Tuning an antibody Fv against a Corallococcus carboxypeptidase regulatory-like domain

A surface made largely of loops, with small hydrophobic side chains, prolines and exposed backbone interspersed with arginines, makes competing demands on a binder. Nonpolar patches need covering, while any polar group that loses contact with water needs a new partner. This is the problem an antibody Fv faces on a carboxypeptidase regulatory-like domain-containing protein from Corallococcus. All structures and binding effects here are computed, and none is measured.

Target sequence: MTRPVRERVRTRLSVAIQVVGAVSGRVLTSRVGFLFPDPEQHWEPRLTSDGYHVFVGIPVGNHVVRITAPAHQPLDTAFTVPESPDDSNAVLTFALQPLPLPAIR

Starting Fv: VH: QVQLKESGPGLVAPSQSLSITCTVSGFSLTKYTISWIRQPPGKGLEWLGVILGIGKTNYNSAFLSRLSISKDNSKSQVFLKMNSLQTDDTAIYYCVRDTTYYSDVWGAGTTVTVSS VL: DVLMTQTPLSLPVSLGDQASISCRSSQSFNYEGVDIDVEWYLQKPGQSPQLLIYKTSNRFSGVPDRFSGSGSGTDFTLKINRVEAEDLGLYYCFQALYNPATFGGGTKLEIK

Predicted starting complex, target first:
């Protein structure tokens, strides 16, 4: 008596994140960092040609993240991975402020 | 064909308000940022502000008190409103499509003259 | 505001000459891996501006390879290897990292 073999591994799409500069809305793609609180959580995105960081395998639910990019202030923010991801609930945009200009005396 | 076309009042009296409509075709306003840029006669280009695809706005701080940008995605229209016009607001006004890294398509511009 | 200073203000040339236009910013773009730095635009007589170069050195689609951009930090350059009549007009550098986004004052490329 044999049971059907279940699929060994399933890839789960979670969210697509676009990171933009807050001034002009231009997309940030070079050296964009995503830092999660648990150092054992090493979710690495794939960057698409139109500037989305696509994550696979983040569990359903709420998450916090620090987003970094050159010349920009870090952003501490949160997002939700939906149970059934689609274009309406799993495509997110975050805007980073530029590093401040030096104060003028 | 990606196109942007500005339609404005032409001549406006000082202290009045400016309203310009940018009508776009060939792309969705939900996916692209629209910039507003002006050029006074014989002078350089001046950035006024943007409206992102998601609807967020960002303004040049010099105009913050009197400038407003809005849009109607379903009509493919972006609106510029500027209050309290003065003669030095005379310029060609452009709406511009911004993509991932640059401003790739410019409208032909509409001339606004502020004169008594 | 980030000031973008272009030199020269007027650049008279003969057709076929090499032309070089300088843009200096009041703030450095010398961050490793920065995405938003300097763009170059050409405004031909009677026309709206058109994109030439983005991210310092990348030619926009359809821009001839006689145009090249370079630079880092505060100093940026646009070069035209062999000037043609269609290249005449006003050249502007541009930054969109800091509010307000700012254009340089312009350089008029014109016949000697």
């Amino acid at each position: 008596m044999t049971r059907p073999v279940r699929e060994r591994v399933r890839t789960r799409l979670s969210v697509a994140i676009q990171v933009v500069g807050a001034v002009s809305g231009r997309v940030l793609t070079s050296r964009v960092g995503f830092l999660f609180p648990d150092p054992e959580q090493h979710w690495e995105p794939r960057l698409t040609s139109d500037g989305y960081h696509v994550f696979v395998g983040i569990p359903v639910g709420n998450h916090v993240v620090r987003i970094t990019a050159p010349a920009h202030q870090p952003l501490d923010t949160a997002f939700t991975v939906p149970e059934s991801p689609d274009d309406s609930n799993a495509v997110l945009t975050f805007a980073l402020q530029p590093l401040p200009l030096p104060a003028i005396r | 064909q990606v196109q942007l076309k500005e339609s404005g009042p032409g001549l406006v009296a000082p202290s009045q308000s400016l309203s310009i409509t940018c009508t776009v075709s060939g792309f969705s306003l939900t996916k692209y940022t629209i910039s507003w840029i002006r050029q006074p006669p014989g002078k350089g280009l001046e950035w006024l502000g943007v409206i992102l695809g998601i609807g967020k706005t960002n303004y040049n701080s010099a105009f913050l008190s009197r400038l407003s940008i809005s849009k109607d995605n379903s009509k493919s229209q972006v609106f510029l409103k500027m209050n309290s016009l003065q003669t030095d607001d005379t310029a060609i006004y452009y709406c511009v499509r911004d993509t991932t890294y640059y401003s790739d398509v410019w409208g032909a511009g509409t001339t606004v003259t502020v004169s008594s | 505001d980030v000031l973008m200073t272009q030199t020269p203000l007027s650049l008279p040339v003969s057709l076929g000459d090499q032309a070089s236009i300088s843009c200096r910013s009041s703030q450095s773009f010398n961050y490793e891996g920065v995405d938003i730095d300097v763009e170059w635009y050409l405004q031909k007589p009677g026309q709206s501006p058109q994109l030439l170069i983005y991210k310092t050195s990348n030619r926009f689609s359809g821009v001839p390879d006689r145009f090249s951009g370079s630079g880092s930090g505060t100093d940026f350059t646009l070069k035209i290897n062999r000037v043609e009549a269609e290249d005449l007009g006003l050249y502007y550098c541009f930054q969109a990292l800091y509010n307000p986004a700012t254009f340089g004052g312009g350089t008029k490329l014109e016949i000697k």

Residues are numbered sequentially along each chain, not by an antibody convention. At the start, heavy-chain W47 and N58 and light-chain N99 surround target V23, while heavy-chain D98 and light-chain E39 form salt bridges with target R26. The light-chain loops also cover target P70 to H72 and P98 to P102. Each mutant is built on and compared with the reference, the best design so far.

The interaction made by the heavy-chain D98->V mutant is predicted to gain strength over the reference. In CDR-H3, the salt bridge to target R26 gives way to nonpolar contact with the same arginine. Heavy-chain V50 also picks up target S24, while heavy-chain N58 loses its hydrogen bond to the backbone of target V23. Burying a carboxylate is costly, and with light-chain E39 already pairing with the arginine, a hydrophobic neighbour may be more useful than another acid. This mutant becomes the reference.

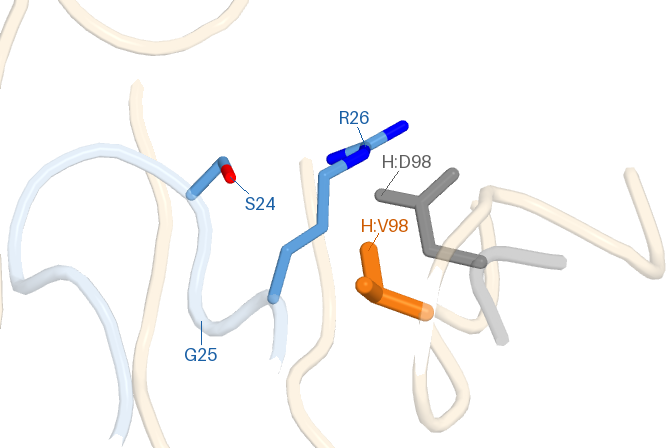
Heavy-chain D98->V beside target S24, G25 and R26, with the old side chain gray, the new one orange and target residues blue. Here and below, any dashes link polar atoms that lie close in one sampled model; some don't hold up in repeat predictions, and the text doesn't count them.

What light-chain Y98->F does to predicted binding is essentially nothing. This CDR-L3 ring stays against target L101 and gives up target P98. The hydroxyl seems dispensable, and the reference is unchanged.

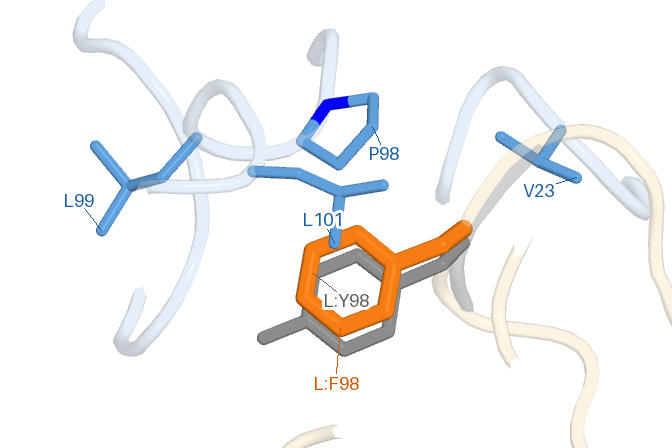
Light-chain Y98->F with target V23, P98, L99 and L101.

In the model, heavy-chain L52->I/light-chain Y98->T appears to compromise binding severely. The CDR-H2 isoleucine reaches target V20 and A22 as well as G25, which the leucine already touches, while the threonine keeps target L101 but loses P98. Wider contact evidently does not guarantee a better design. Branching near the backbone or loss of the aromatic ring could be responsible, and the pair cannot separate these causes. Both mutations are dropped.

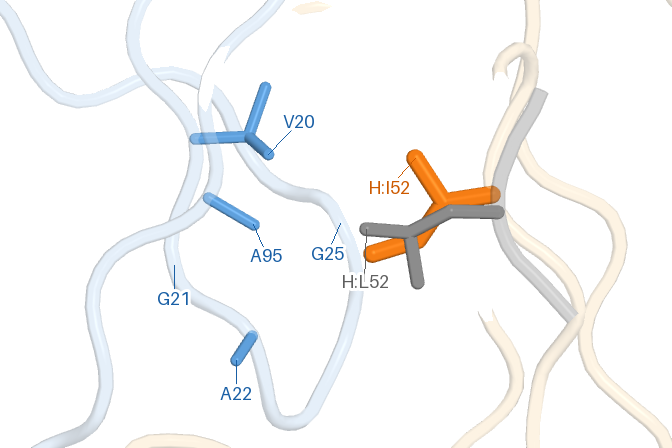
Heavy-chain L52->I with target V20, G21, A22, G25 and A95.

The light-chain A96->R mutant is expected to lose binding strength against the reference. The CDR-L3 alanine rests against target R26. Its replacement hydrogen-bonds to the backbone of target S24, but also brings a positive charge close to R26. Heavy-chain S103 loses its hydrogen bond to that arginine, and heavy-chain V50 and Y101 lose target S24 and T29, respectively. Repulsion and crowding probably outweigh the new bonds, so alanine stays.

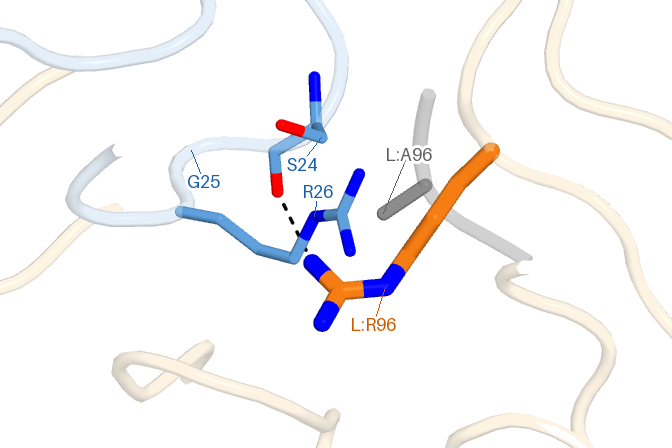
Light-chain A96->R with target S24, G25 and R26.

Heavy-chain Y102->H/light-chain Y31->F leaves computed binding about where it is. The heavy-chain tyrosine only grazes target R26, and the histidine finds no lasting partner. In CDR-L1, phenylalanine keeps target A71 but lets go of P70 and L99, and heavy-chain Y101 slips from target T29. These contacts seem to matter little in sum, and the reference stands.

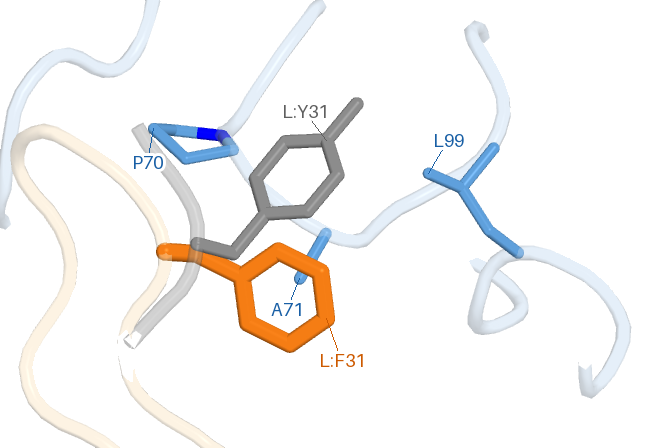
Light-chain Y31->F with target P70, A71 and L99.

Heavy-chain L52->S/light-chain L97->A appears, by prediction, to weaken binding sharply. Serine abandons the contact with target G25. The light-chain leucine brushes target V23, A71, H72 and P98, of which alanine retains only a faint touch on P98. Heavy-chain I54 also loses target T93, and gains such as a hydrogen bond from heavy-chain N58 to target Q97 do not compensate. Shrinking both leucines plausibly leaves the interface underfilled, though either could dominate. Neither mutation is kept.

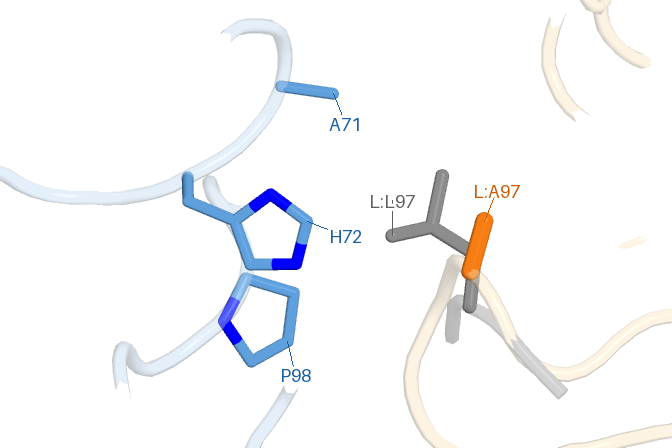
Light-chain L97->A with target A71, H72 and P98.

The modelled interaction of heavy-chain S103->T keeps the strength of the reference. Both side chains offer a hydroxyl to target R26 from CDR-H3, and the added methyl brings no evident benefit. Serine remains.

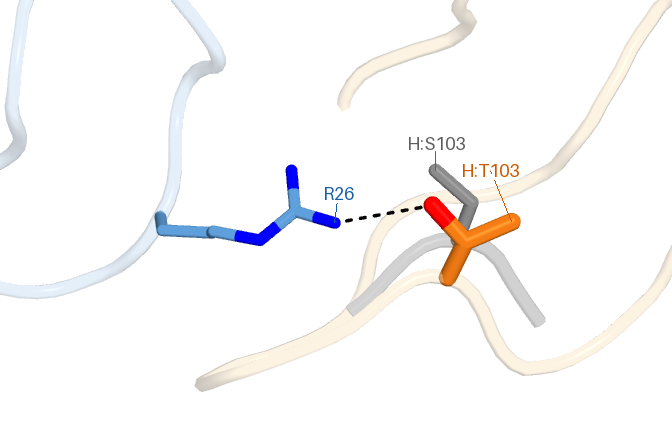
Heavy-chain S103->T with target R26.

What heavy-chain N58->L/light-chain F94->Y does to predicted binding is reduce it greatly. In the reference, the CDR-H2 asparagine lies against target V23 and the phenylalanine just reaches target R26. The mutant cannot be placed reliably on the target, so there are no new contacts to explain the loss or assign it to either mutation. The pair is discarded.

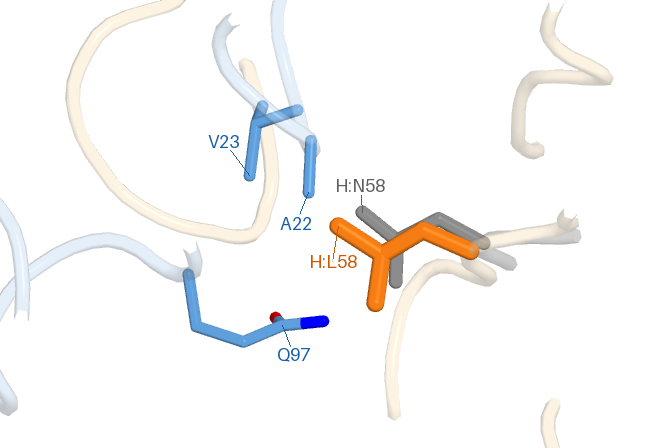
Heavy-chain N58->L with target A22, V23 and Q97.

Heavy-chain N58->S/light-chain E32->L appears to boost computed binding. Serine trades contact with target V23 for a hydrogen bond to the backbone of target A22. In CDR-L1, the glutamate's backbone bond to target R31 disappears, and the leucine lightly meets target P70. Nearby, light-chain D35 gains hydrogen bonds to target T29 and S30, although light-chain Y31 and A96 lose target L99 and R26, respectively. A compact hydroxyl may suit the exposed backbone, and the light-chain loop may settle better, but neither mutation can claim the gain alone. Both enter the reference.

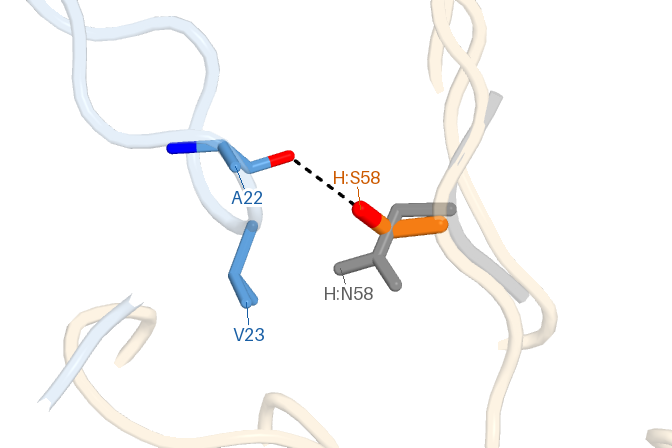
Heavy-chain N58->S with target A22 and V23.

The heavy-chain K56->V/heavy-chain T100->P/light-chain Y98->F mutant is predicted to gain strength over the reference. Valine skims target A22, A95 and Q97, where lysine has no stable partner. Proline preserves the backbone-to-backbone hydrogen bond with target V27 and may stiffen CDR-H3. Phenylalanine adds target A71 to its contact with L101. Around them, heavy-chain L52 meets target A22, heavy-chain S58 bonds to target Q97 and heavy-chain Y101 covers target V27, while light-chain Q27 releases target L101 and P102. The phenylalanine is neutral alone in an earlier background, which hints at the heavy-chain changes without isolating them. All three are carried forward.

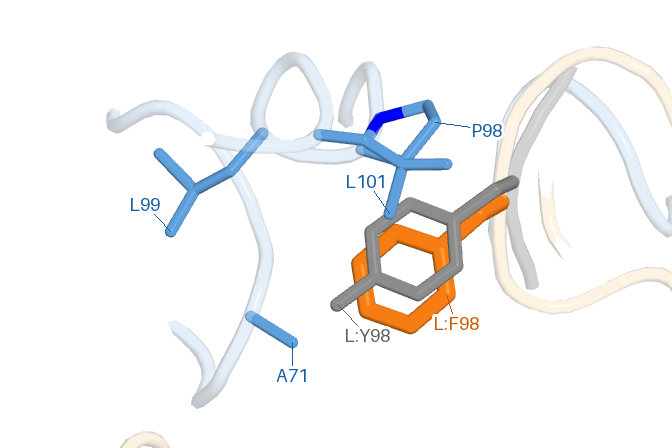
Light-chain Y98->F with target A71, P98, L99 and L101.

Light-chain N99->Y reduces modelled binding by a wide margin. Like asparagine, the CDR-L3 tyrosine touches target V23, and it adds contact with target P98 and a hydrogen bond to target Q97. However, heavy-chain V50 and S58 both lose target V23, and the serine loses its own bond to Q97. The large ring seems to win its contacts by displacing its neighbours, so asparagine is retained.

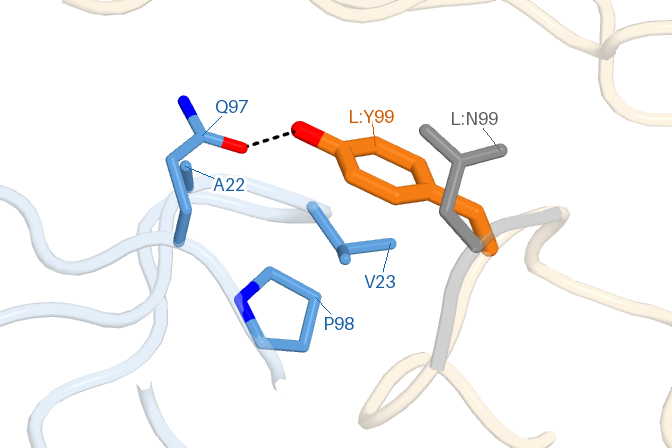
Light-chain N99->Y with target A22, V23, Q97 and P98.

Light-chain L32->Y appears to be neutral in the prediction. In the current reference the leucine sits against target A71 and L99. Tyrosine does the same and adds a hydrogen bond to the backbone of target P100, which may simply replace one made with water. Leucine stays.

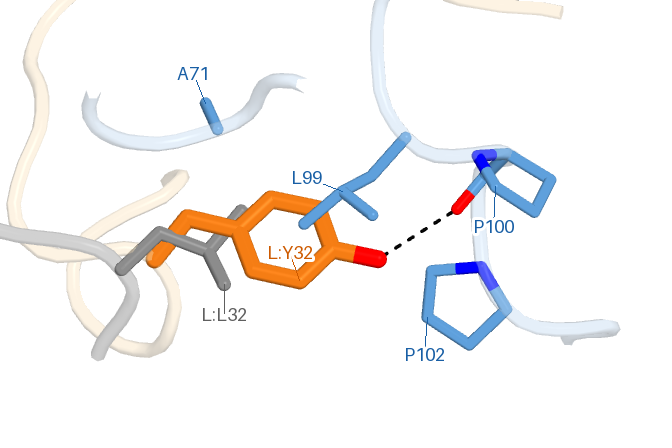
Light-chain L32->Y with target A71, L99, P100 and P102.

The interaction made by heavy-chain Y101->T/light-chain N99->E is expected to lose strength against the reference. The CDR-H3 tyrosine covers target V27 and hydrogen-bonds to the backbone of target D50, whereas threonine makes only a backbone bond with target R26. Glutamate keeps target V23, but heavy-chain S58 again loses target Q97. The missing ring or the longer, charged side chain beside a hydrophobic residue could each explain the decline. The reference is kept.

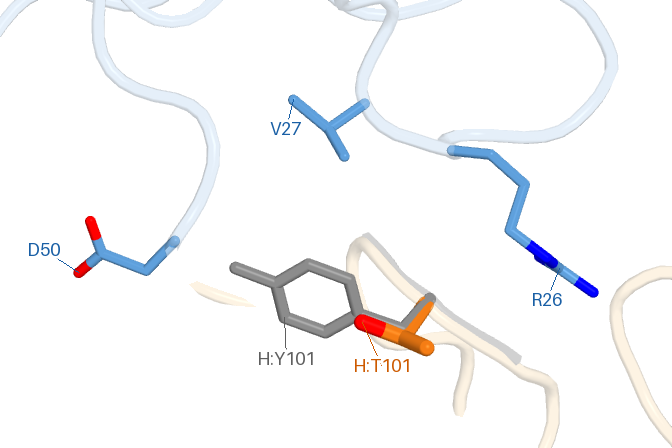
Heavy-chain Y101->T with target R26, V27 and D50.

What heavy-chain L52->K does to computed binding is cut it drastically. Leucine rests on target A22, but with lysine the complex has no dependable arrangement to inspect. A charge is probably hard to accommodate against this small nonpolar patch. Every replacement tried here belongs to a much poorer mutant, although only lysine is tested alone. Leucine remains.

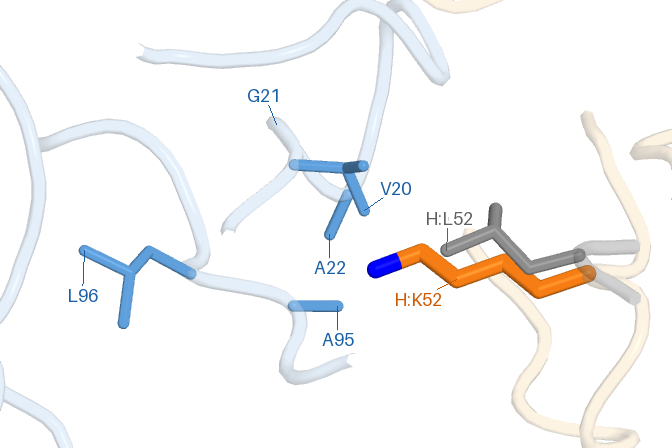
Heavy-chain L52->K, laid onto the earlier design's pose, with target V20, G21, A22, A95 and L96.

Heavy-chain P100->L appears to compromise predicted binding. Leucine keeps the backbone bond with target V27 and adds side-chain contact with target Q18 and V27. Yet heavy-chain Y101 loses its bond to target D50, and heavy-chain S58 loses target Q97. Proline may help hold the loop in a shape that supports these bonds, and it is retained.

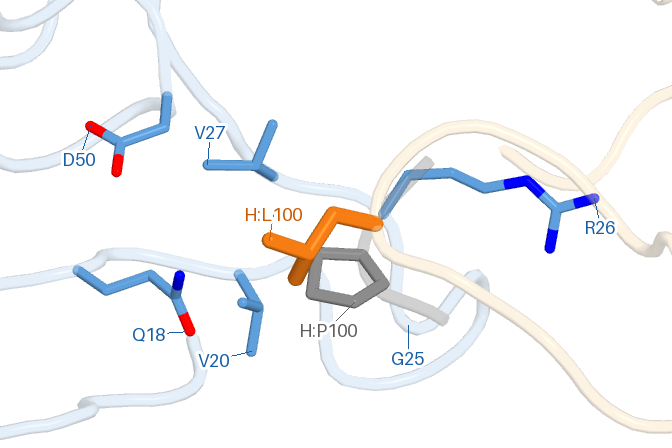
Heavy-chain P100->L with target Q18, V20, G25, R26, V27 and D50.

The best design overall therefore carries heavy-chain K56->V/N58->S/D98->V/T100->P and light-chain E32->L/Y98->F. It is predicted to bind far better than the starting Fv, with a confidently modelled interface.

Final Fv: VH: QVQLKESGPGLVAPSQSLSITCTVSGFSLTKYTISWIRQPPGKGLEWLGVILGIGVTSYNSAFLSRLSISKDNSKSQVFLKMNSLQTDDTAIYYCVRVTPYYSDVWGAGTTVTVSS VL: DVLMTQTPLSLPVSLGDQASISCRSSQSFNYLGVDIDVEWYLQKPGQSPQLLIYKTSNRFSGVPDRFSGSGSGTDFTLKINRVEAEDLGLYYCFQALFNPATFGGGTKLEIK

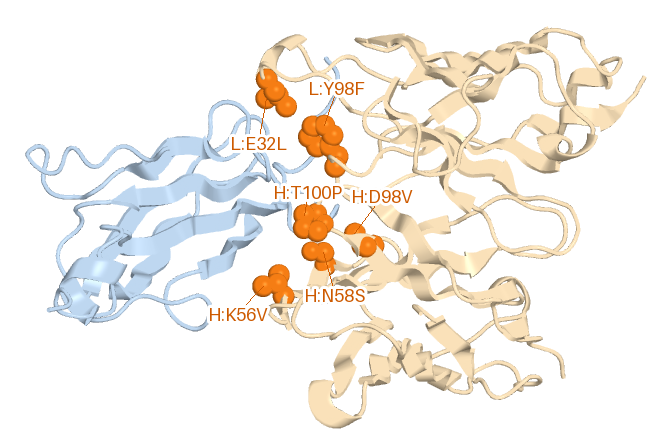
The final complex, with the target pale blue, the binder pale orange and side chains that differ from the start as orange spheres.

The predictions favor a close, uncharged fit around target A22 and V23. Heavy-chain W47, V50 and L52 supply hydrophobic surface, heavy-chain S58 offers a small hydroxyl to the target's A22 backbone and Q97, and light-chain N99 completes the enclosure without crowding it. At target R26, they favor the acid of light-chain E39, a hydroxyl at heavy-chain 103, valine over aspartate at heavy-chain 98, and a small side chain at light-chain 96. Along target V27, proline at heavy-chain 100 and tyrosine at 101 combine backbone pairing with ring contact. Target A71, L99 and L101 suit aliphatic or aromatic groups such as light-chain L32 and F98, with little to gain from added hydroxyls.

The predictions argue against positive charge at light-chain 96, a large ring at light-chain 99 and replacement of heavy-chain L52. They also warn against judging a side chain by its own new contacts, since these can come at the expense of those its neighbours already make.